# Replacements in a minibinder against a Nostocaceae TPR protein

The binder covers a largely helical surface of a TPR repeat-containing protein from Nostocaceae, where nonpolar side chains mix with tyrosines, threonines and an aspartate. The structures are modeled, so every binding effect here is a prediction, not a measurement.

Target sequence: MNKLNIYETWFDQGMALQESDKHAEALACFQKAIEMKPDFIPAWVYQGISLEQLERYDEALASFDEAIEINPNVTDLWYNKGATLCTLQHYEDAMTCFDKVLEIDPNNAIAQTARSLTLSTLESFKQAQKSTTLDVKEQPALSHVLNNTEARTTKVAKLSKL

Starting binder, 78 residues: MRERERERERERERRRRRRRRRRRIRREFRKLEGRLKGLQEEIEEGSDGNPDEFFRNLIKIWNQERWLNRLEEEEEEE

The two are predicted to dock like this:
Amino acid sequence: MNKLNIYETWFDQGMALQESDKHAEALACFQKAIEMKPDFIPAWVYQGISLEQLERYDEALASFDEAIEINPNVTDLWYNKGATLCTLQHYEDAMTCFDKVLEIDPNNAIAQTARSLTLSTLESFKQAQKSTTLDVKEQPALSHVLNNTEARTTKVAKLSKL
Amino acid sequence: MRERERERERERERRRRRRRRRRRIRREFRKLEGRLKGLQEEIEEGSDGNPDEFFRNLIKIWNQERWLNRLEEEEEEE
């Protein structure tokens, strides 16, 4: 082990800052680790996690995708990408990610739970969407406003409880 | 002679510290397992709970388990 590996030093500092909930500072450290060693997968993972904590979700997805290009068989990349997609309510794409985690590690209980929750959430969204479609047709001026996934999900959730 | 005794004392203290740290790591794994089990039960009960909160808790559990796995690997290397 080379104790003079600068990228590992930046990574370790980033990890300490993340443990202290200093996500912007941690992000900067992970970025420096990536500059030093672009194929150091752990730095890409934690950069994406820091970006997610800062609510910069599209950048988090890009970070996970860059690392997936380097090594697509790392469960952390797929799981965190799927989780970020769930935050964005992109449940079909999230399902693909959790399926990939389970291809790599079929007995992972956390990924099994995440997949099951994603599936049930997607089914509930589709079922409420069928009920809302009737209501939207009765009020056509609102139909084009409901193209936003987040707005539709909120409205669908309220109507599905009826 | 006295040097040998001091070396044995240092070795016993290092073993005691390693046992204490391993016990702490095992305790944290059990806490995570319990949190996952509780979350699974809430999801299966068909709760109307906000799925975003369930997903955030699953992310936290995943990241904490990875952290504990790293700590456990470091202890085995020592």

The binder's first helix lies against target A109, I110, T113 and L117. Its second helix shares much of that patch and extends over target Y46, D76, Y79 and C86. Each variant is built on the current lead, initially the starting binder, and compared with it.

## Variant 1: L58M

Binder L58, in the second helix, rests on target T113 and A114 and makes a backbone hydrogen bond to Y79. This variant is predicted to bind far more weakly than the current lead. No reliable pose emerges. Flexible methionine may fill this spot less well than branched leucine.

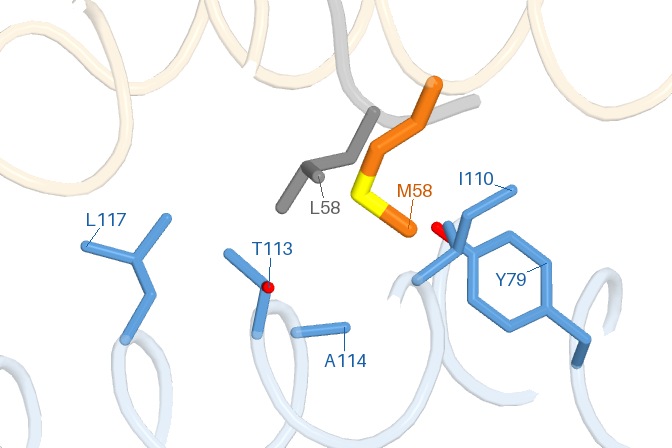
L58M laid onto the earlier pose near target Y79, T113 and A114, with the old side chain gray, the new one orange and target residues blue. Only one of the repeated predictions is pictured each time, with dashes for its possible hydrogen bonds; the description keeps to bonds found in a majority of the models.

## Variant 2: R66F

Binder R66, further along that helix, hydrogen-bonds to target Y46 and forms a salt bridge with D76. With R66F, predicted affinity drops sharply. The placement is uncertain, but a nonpolar ring plausibly makes a poor neighbor for aspartate.

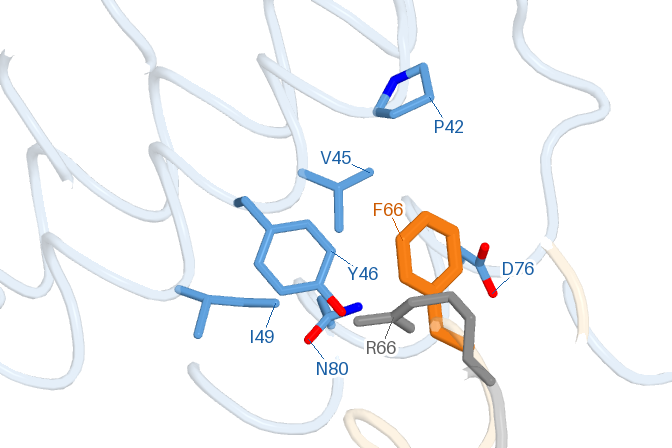
R66F with target P42, Y46 and D76.

## Variant 3: P51F/R66F/W67Y

In the second helix, binder P51 touches target T121, R66 engages Y46 and D76, and W67 touches M15. The modeled complex suggests that these replacements loosen binding. The pose shifts, with F51 on target Y91 and L117, F66 on P42, Y46 and D76, and Y67 on F11. The new packing apparently fails to offset the lost polar bonds and displacement.

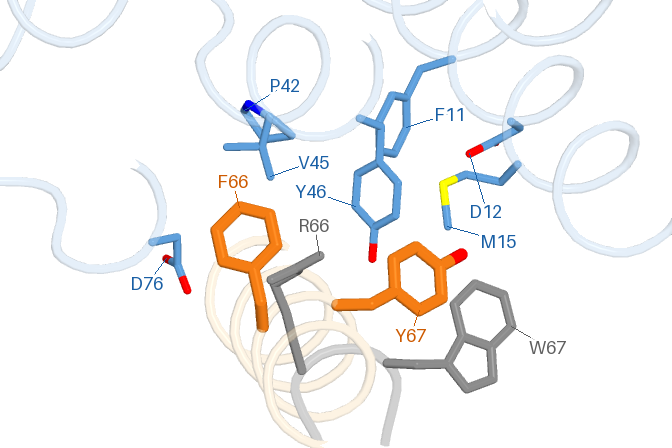
R66F and W67Y with target F11, M15, Y46 and D76.

## Variant 4: L36F/P51F/D52L

Binder L36, in the first helix, contacts target A109, I110 and T113. P51 touches target T121, and D52 grazes C86, Q89 and Y91. With these replacements, engagement is expected to be impaired. The binder moves, F36 meets target T113, S116 and L117, and F51 reaches C86 and Y91. Binder Q40 loses its hydrogen bond to target T113, which may contribute.

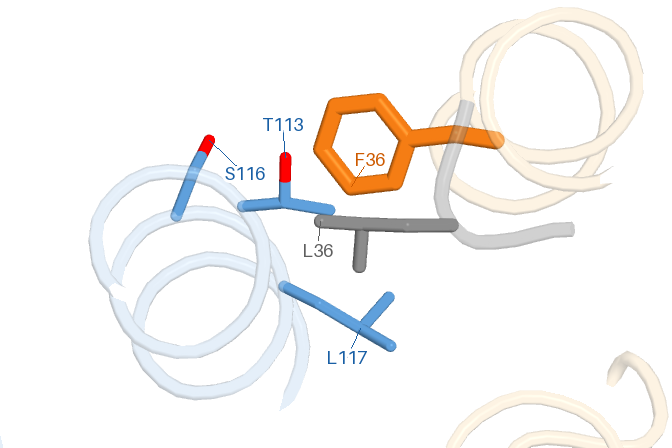
L36F with target T113, S116 and L117, the old binder laid onto the new pose.

## Variant 5: E65P

Binder E65 leans on target I110 from within the second helix. The predicted affinity with E65P trails the current lead's by a wide margin. No dependable pose is found. Proline lacks a backbone NH and probably disrupts the helix.

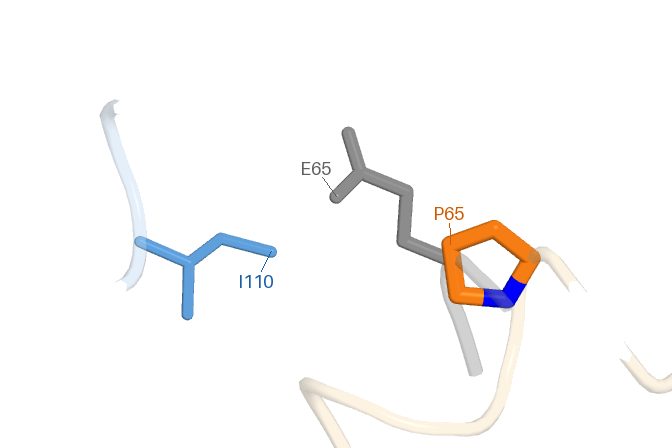
E65P with target I110.

## Variant 6: D48P/W62Q/R70Y

Binder D48, in a loop, has no lasting contact, and R70 only brushes target Y46. W62, in the second helix, nestles among target T75, D76, Y79, V101, N108 and I110 and hydrogen-bonds to D76. This variant is computed to bind much more weakly, without a trustworthy pose. Losing tryptophan is a likely cause, though it is not isolated here.

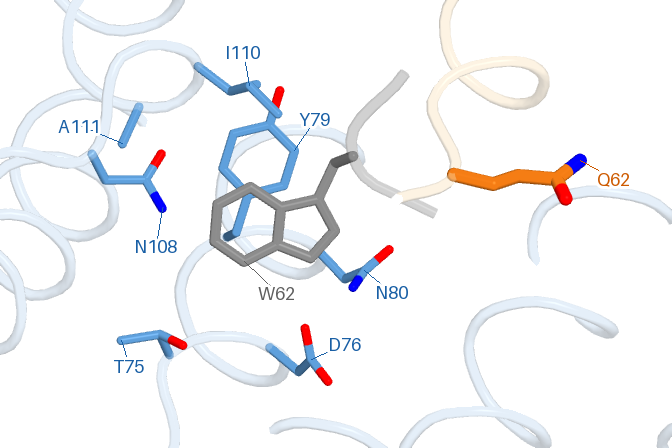
W62Q laid onto the earlier pose, with target D76, Y79 and I110.

## Variant 7: L36P/F54I/E65I

Binder L36 covers target A109, I110 and T113, F54 touches L117, and E65 touches I110. Predicted affinity falls steeply, and the model cannot settle on a placement. Proline may distort the first helix, while the isoleucines could also weaken the second.

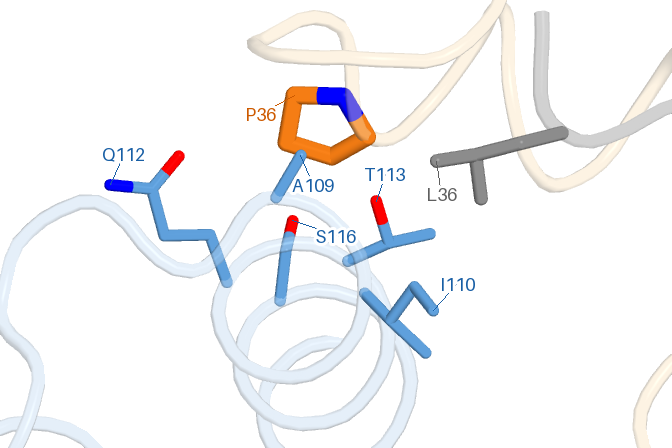
L36P laid onto the earlier pose, with target A109, I110 and T113.

## Variant 8: L36F/E74R/E77R

Binder L36 sits on target A109, I110 and T113, while E74 and E77, near the second helix's end, have no persistent partners. The model suggests that these replacements tighten binding. F36 keeps leucine's partners, R74 forms a salt bridge with target D12, and R77 forms one with E8. Reversing charge beside this acidic patch plausibly helps, but the contributions cannot be separated. All three replacements carry forward into the new lead.

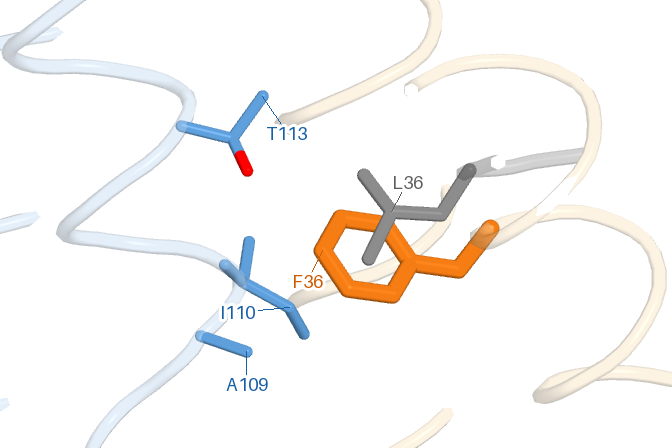
L36F with target A109, I110 and T113.

## Variant 9: Q40E/L58F/E78Q

Binder Q40 hydrogen-bonds to target T113, L58 rests on T113 and A114, and terminal E78 skims M1. With these replacements, engagement is expected to be severely impaired, and no reliable pose appears. Glutamate removes a hydrogen-bond donor and phenylalanine may crowd leucine's spot; either could matter.

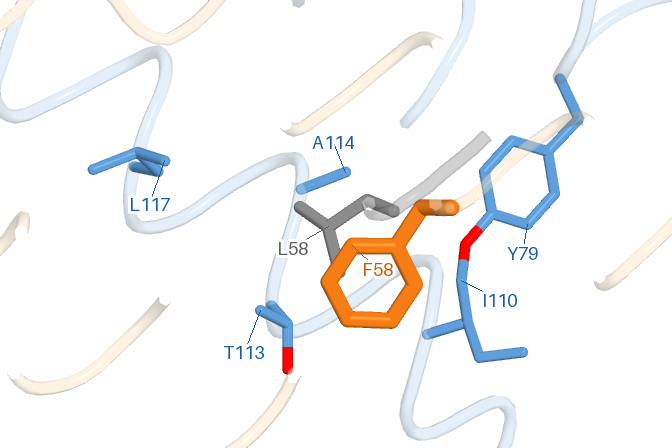
L58F with target Y79, T113 and A114.

## Variant 10: W62M/R70Y/E78R

Binder W62 fills the site around target D76, Y79 and I110, R70 now touches F11, and E78 grazes M1. The predicted affinity trails the current lead's. In a shifted pose, M62 loses target T75, V101, N108 and the hydrogen bond to D76, while Y70 adds F40 and P42. Methionine probably underfills the tryptophan site.

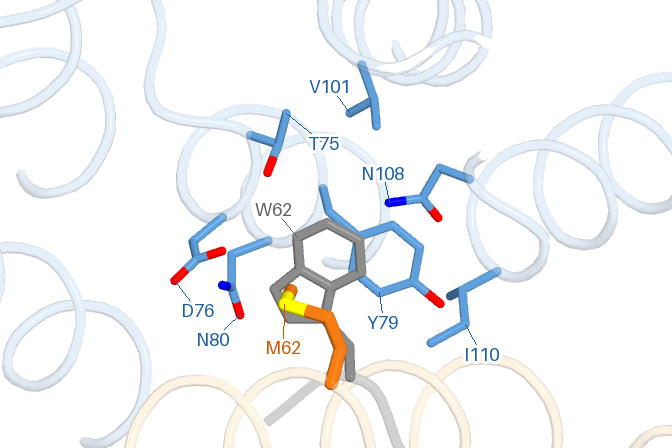
W62M with target D76, Y79, V101 and I110.

## Variant 11: I43M

Binder I43, in the first helix, touches target L117. This variant is predicted to bind about as strongly as the current lead. M43 keeps target L117 and adds T113, while binder R66 loses its salt bridge to target D76. Either nonpolar side chain seems adequate, and I43 stays.

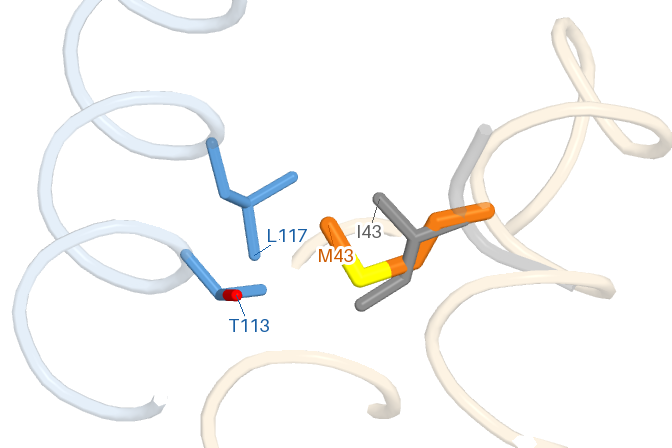
I43M with target T113 and L117.

## Variant 12: R66Q

In the current lead, binder R66 lies against target D76 and forms a salt bridge with it. With R66Q, predicted affinity rises. Q66 still touches target D76, binder R74 gains a salt bridge to target E8, and binder W67 leaves target M15. A shorter polar side chain may let the helix settle better, though the contacts do not fully explain the gain. R66Q joins the lead.

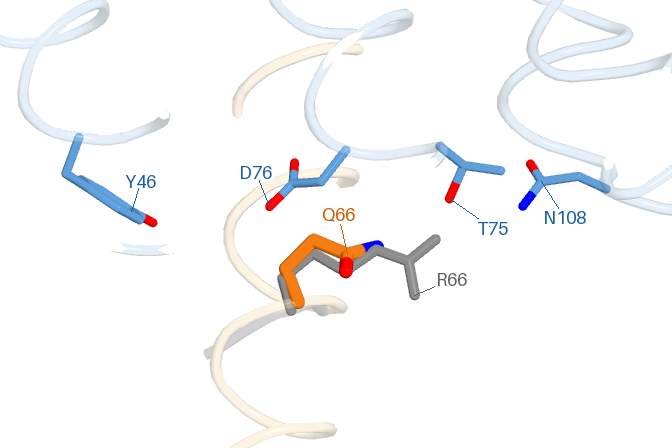
R66Q with target Y46, T75 and D76.

## Variant 13: P51F/W62Q/R70Y

Binder P51 lightly touches target L117 and T121, W62 occupies its site by D76, and R70 rests on F11 and P42. The modeled complex suggests greatly loosened binding. The pose shifts, with F51 on target L117, Y70 adding F40, and Q62 keeping only Y79 and I110. The vacated tryptophan site is one plausible cause.

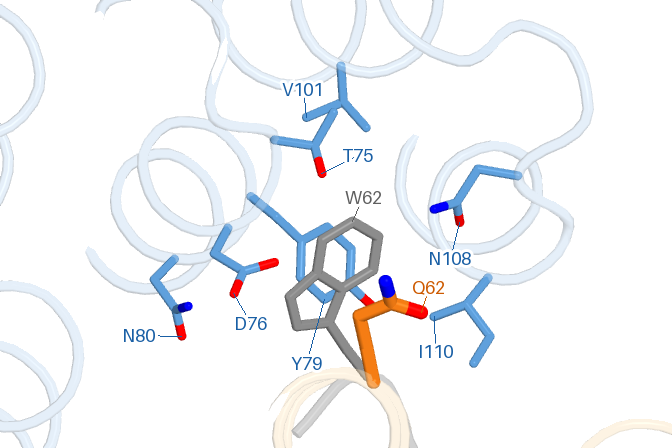
W62Q with target D76, Y79 and I110.

## Variant 14: I59Y

Binder I59, in the second helix, contacts target Y79 and A83. With I59Y, engagement is expected to be roughly preserved. Y59 keeps both partners and hydrogen-bonds to target E52 and N80, but binder R74 loses its bridge to target E8. The new bonds may merely replace bonds to water, and I59 stays.

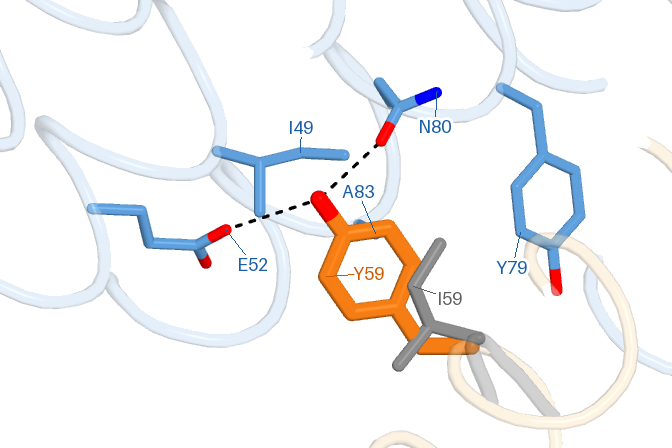
I59Y with target E52, Y79, N80 and A83.

## Variant 15: W67Y

Binder W67 has no stable target contact in the current lead. The predicted affinity with W67Y falls short of the lead's. Y67 touches target M15, but binder F36 leaves target A109 and I110, and the Q40 hydrogen bond to target T113 disappears. Those losses may account for the decline, though why they follow is unclear.

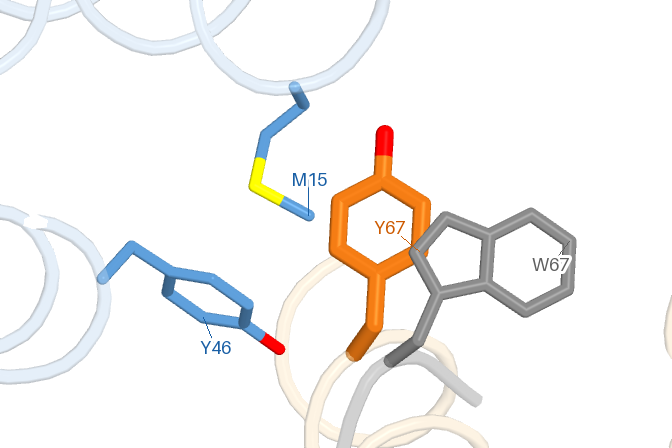
W67Y with target M15 and Y46.

## Variant 16: W62Q

Binder W62 spans target T75, D76, Y79, V101, N108 and I110. This variant is predicted to bind far more weakly, with no credible pose. Made alone, the replacement supports an anchoring role for tryptophan. Glutamine can donate a hydrogen bond but lacks the broad ring.

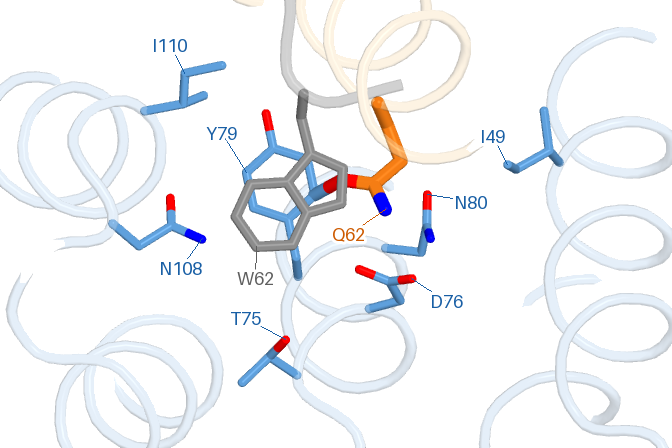
W62Q with target D76, Y79, N108 and I110.

## Variant 17: P51F

Binder P51 grazes target L117 and T121 at the start of the second helix. With P51F, predicted affinity is sharply down. F51 presses on both, while binder F36 and Q40 again lose their hold on target A109, I110 and the T113 hydrogen bond. Proline may shape the helix's start, or the ring may displace the neighboring helix.

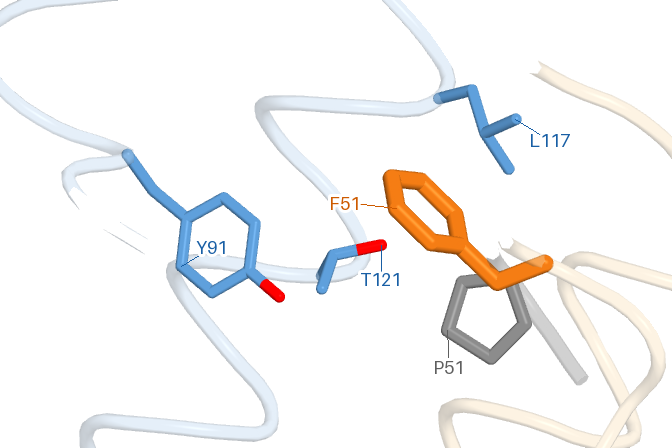
P51F with target Y91, L117 and T121.

## Variant 18: Q66F

Binder Q66 lies against target D76. The model suggests that Q66F loosens binding substantially. F66 adds target P42 and Y46, but the pose shifts and the same binder F36 and Q40 contacts are lost. Aromatic bulk beside aspartate appears to unseat the binder.

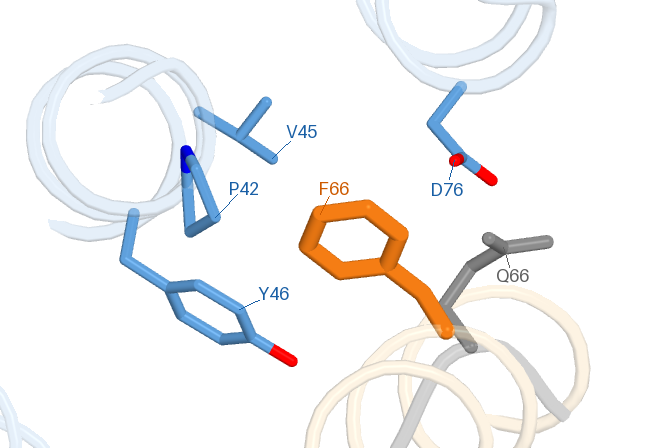
Q66F with target P42, Y46 and D76.

## What the predictions favor

The best design is variant 12, carrying L36F/R66Q/E74R/E77R. It has a confidently modeled interface and is predicted to bind far more strongly than the starting binder.

Final sequence: MRERERERERERERRRRRRRRRRRIRREFRKLEGRFKGLQEEIEEGSDGNPDEFFRNLIKIWNQEQWLNRLEEREERE

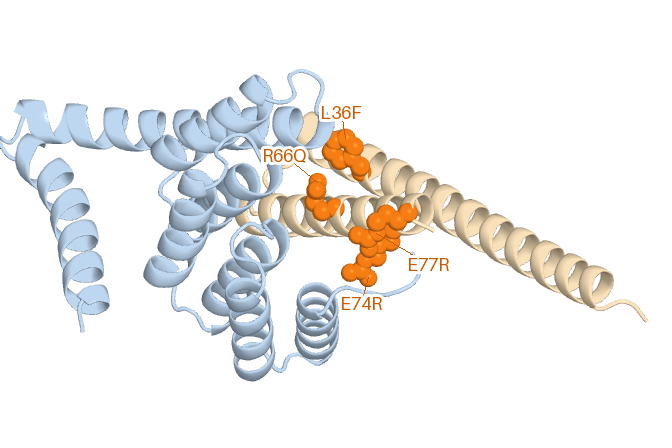
The whole final complex, with the target pale blue, the binder pale orange and the side chains changed from the start as orange spheres.

The predictions favor tryptophan at binder position 62, beside target D76, Y79 and I110, and leucine at 58 against target T113 and A114. Around them, binder F36, I43, F54, F55, I59 and I61 supply nonpolar packing, while Q40 hydrogen-bonds to target T113. Position 43 also tolerates methionine, and 59 tolerates tyrosine.

Beside target D76, binder position 66 does best with glutamine. Arginines at 74 and 77 complement target E8 and D12, although their benefit is seen only together with F36.

The models argue against smaller side chains at 62, phenylalanine at 51 or 66, tyrosine at 67 and proline within a helix. Added local contacts repeatedly fail to compensate when the first helix slips from its seat on target A109, I110 and T113.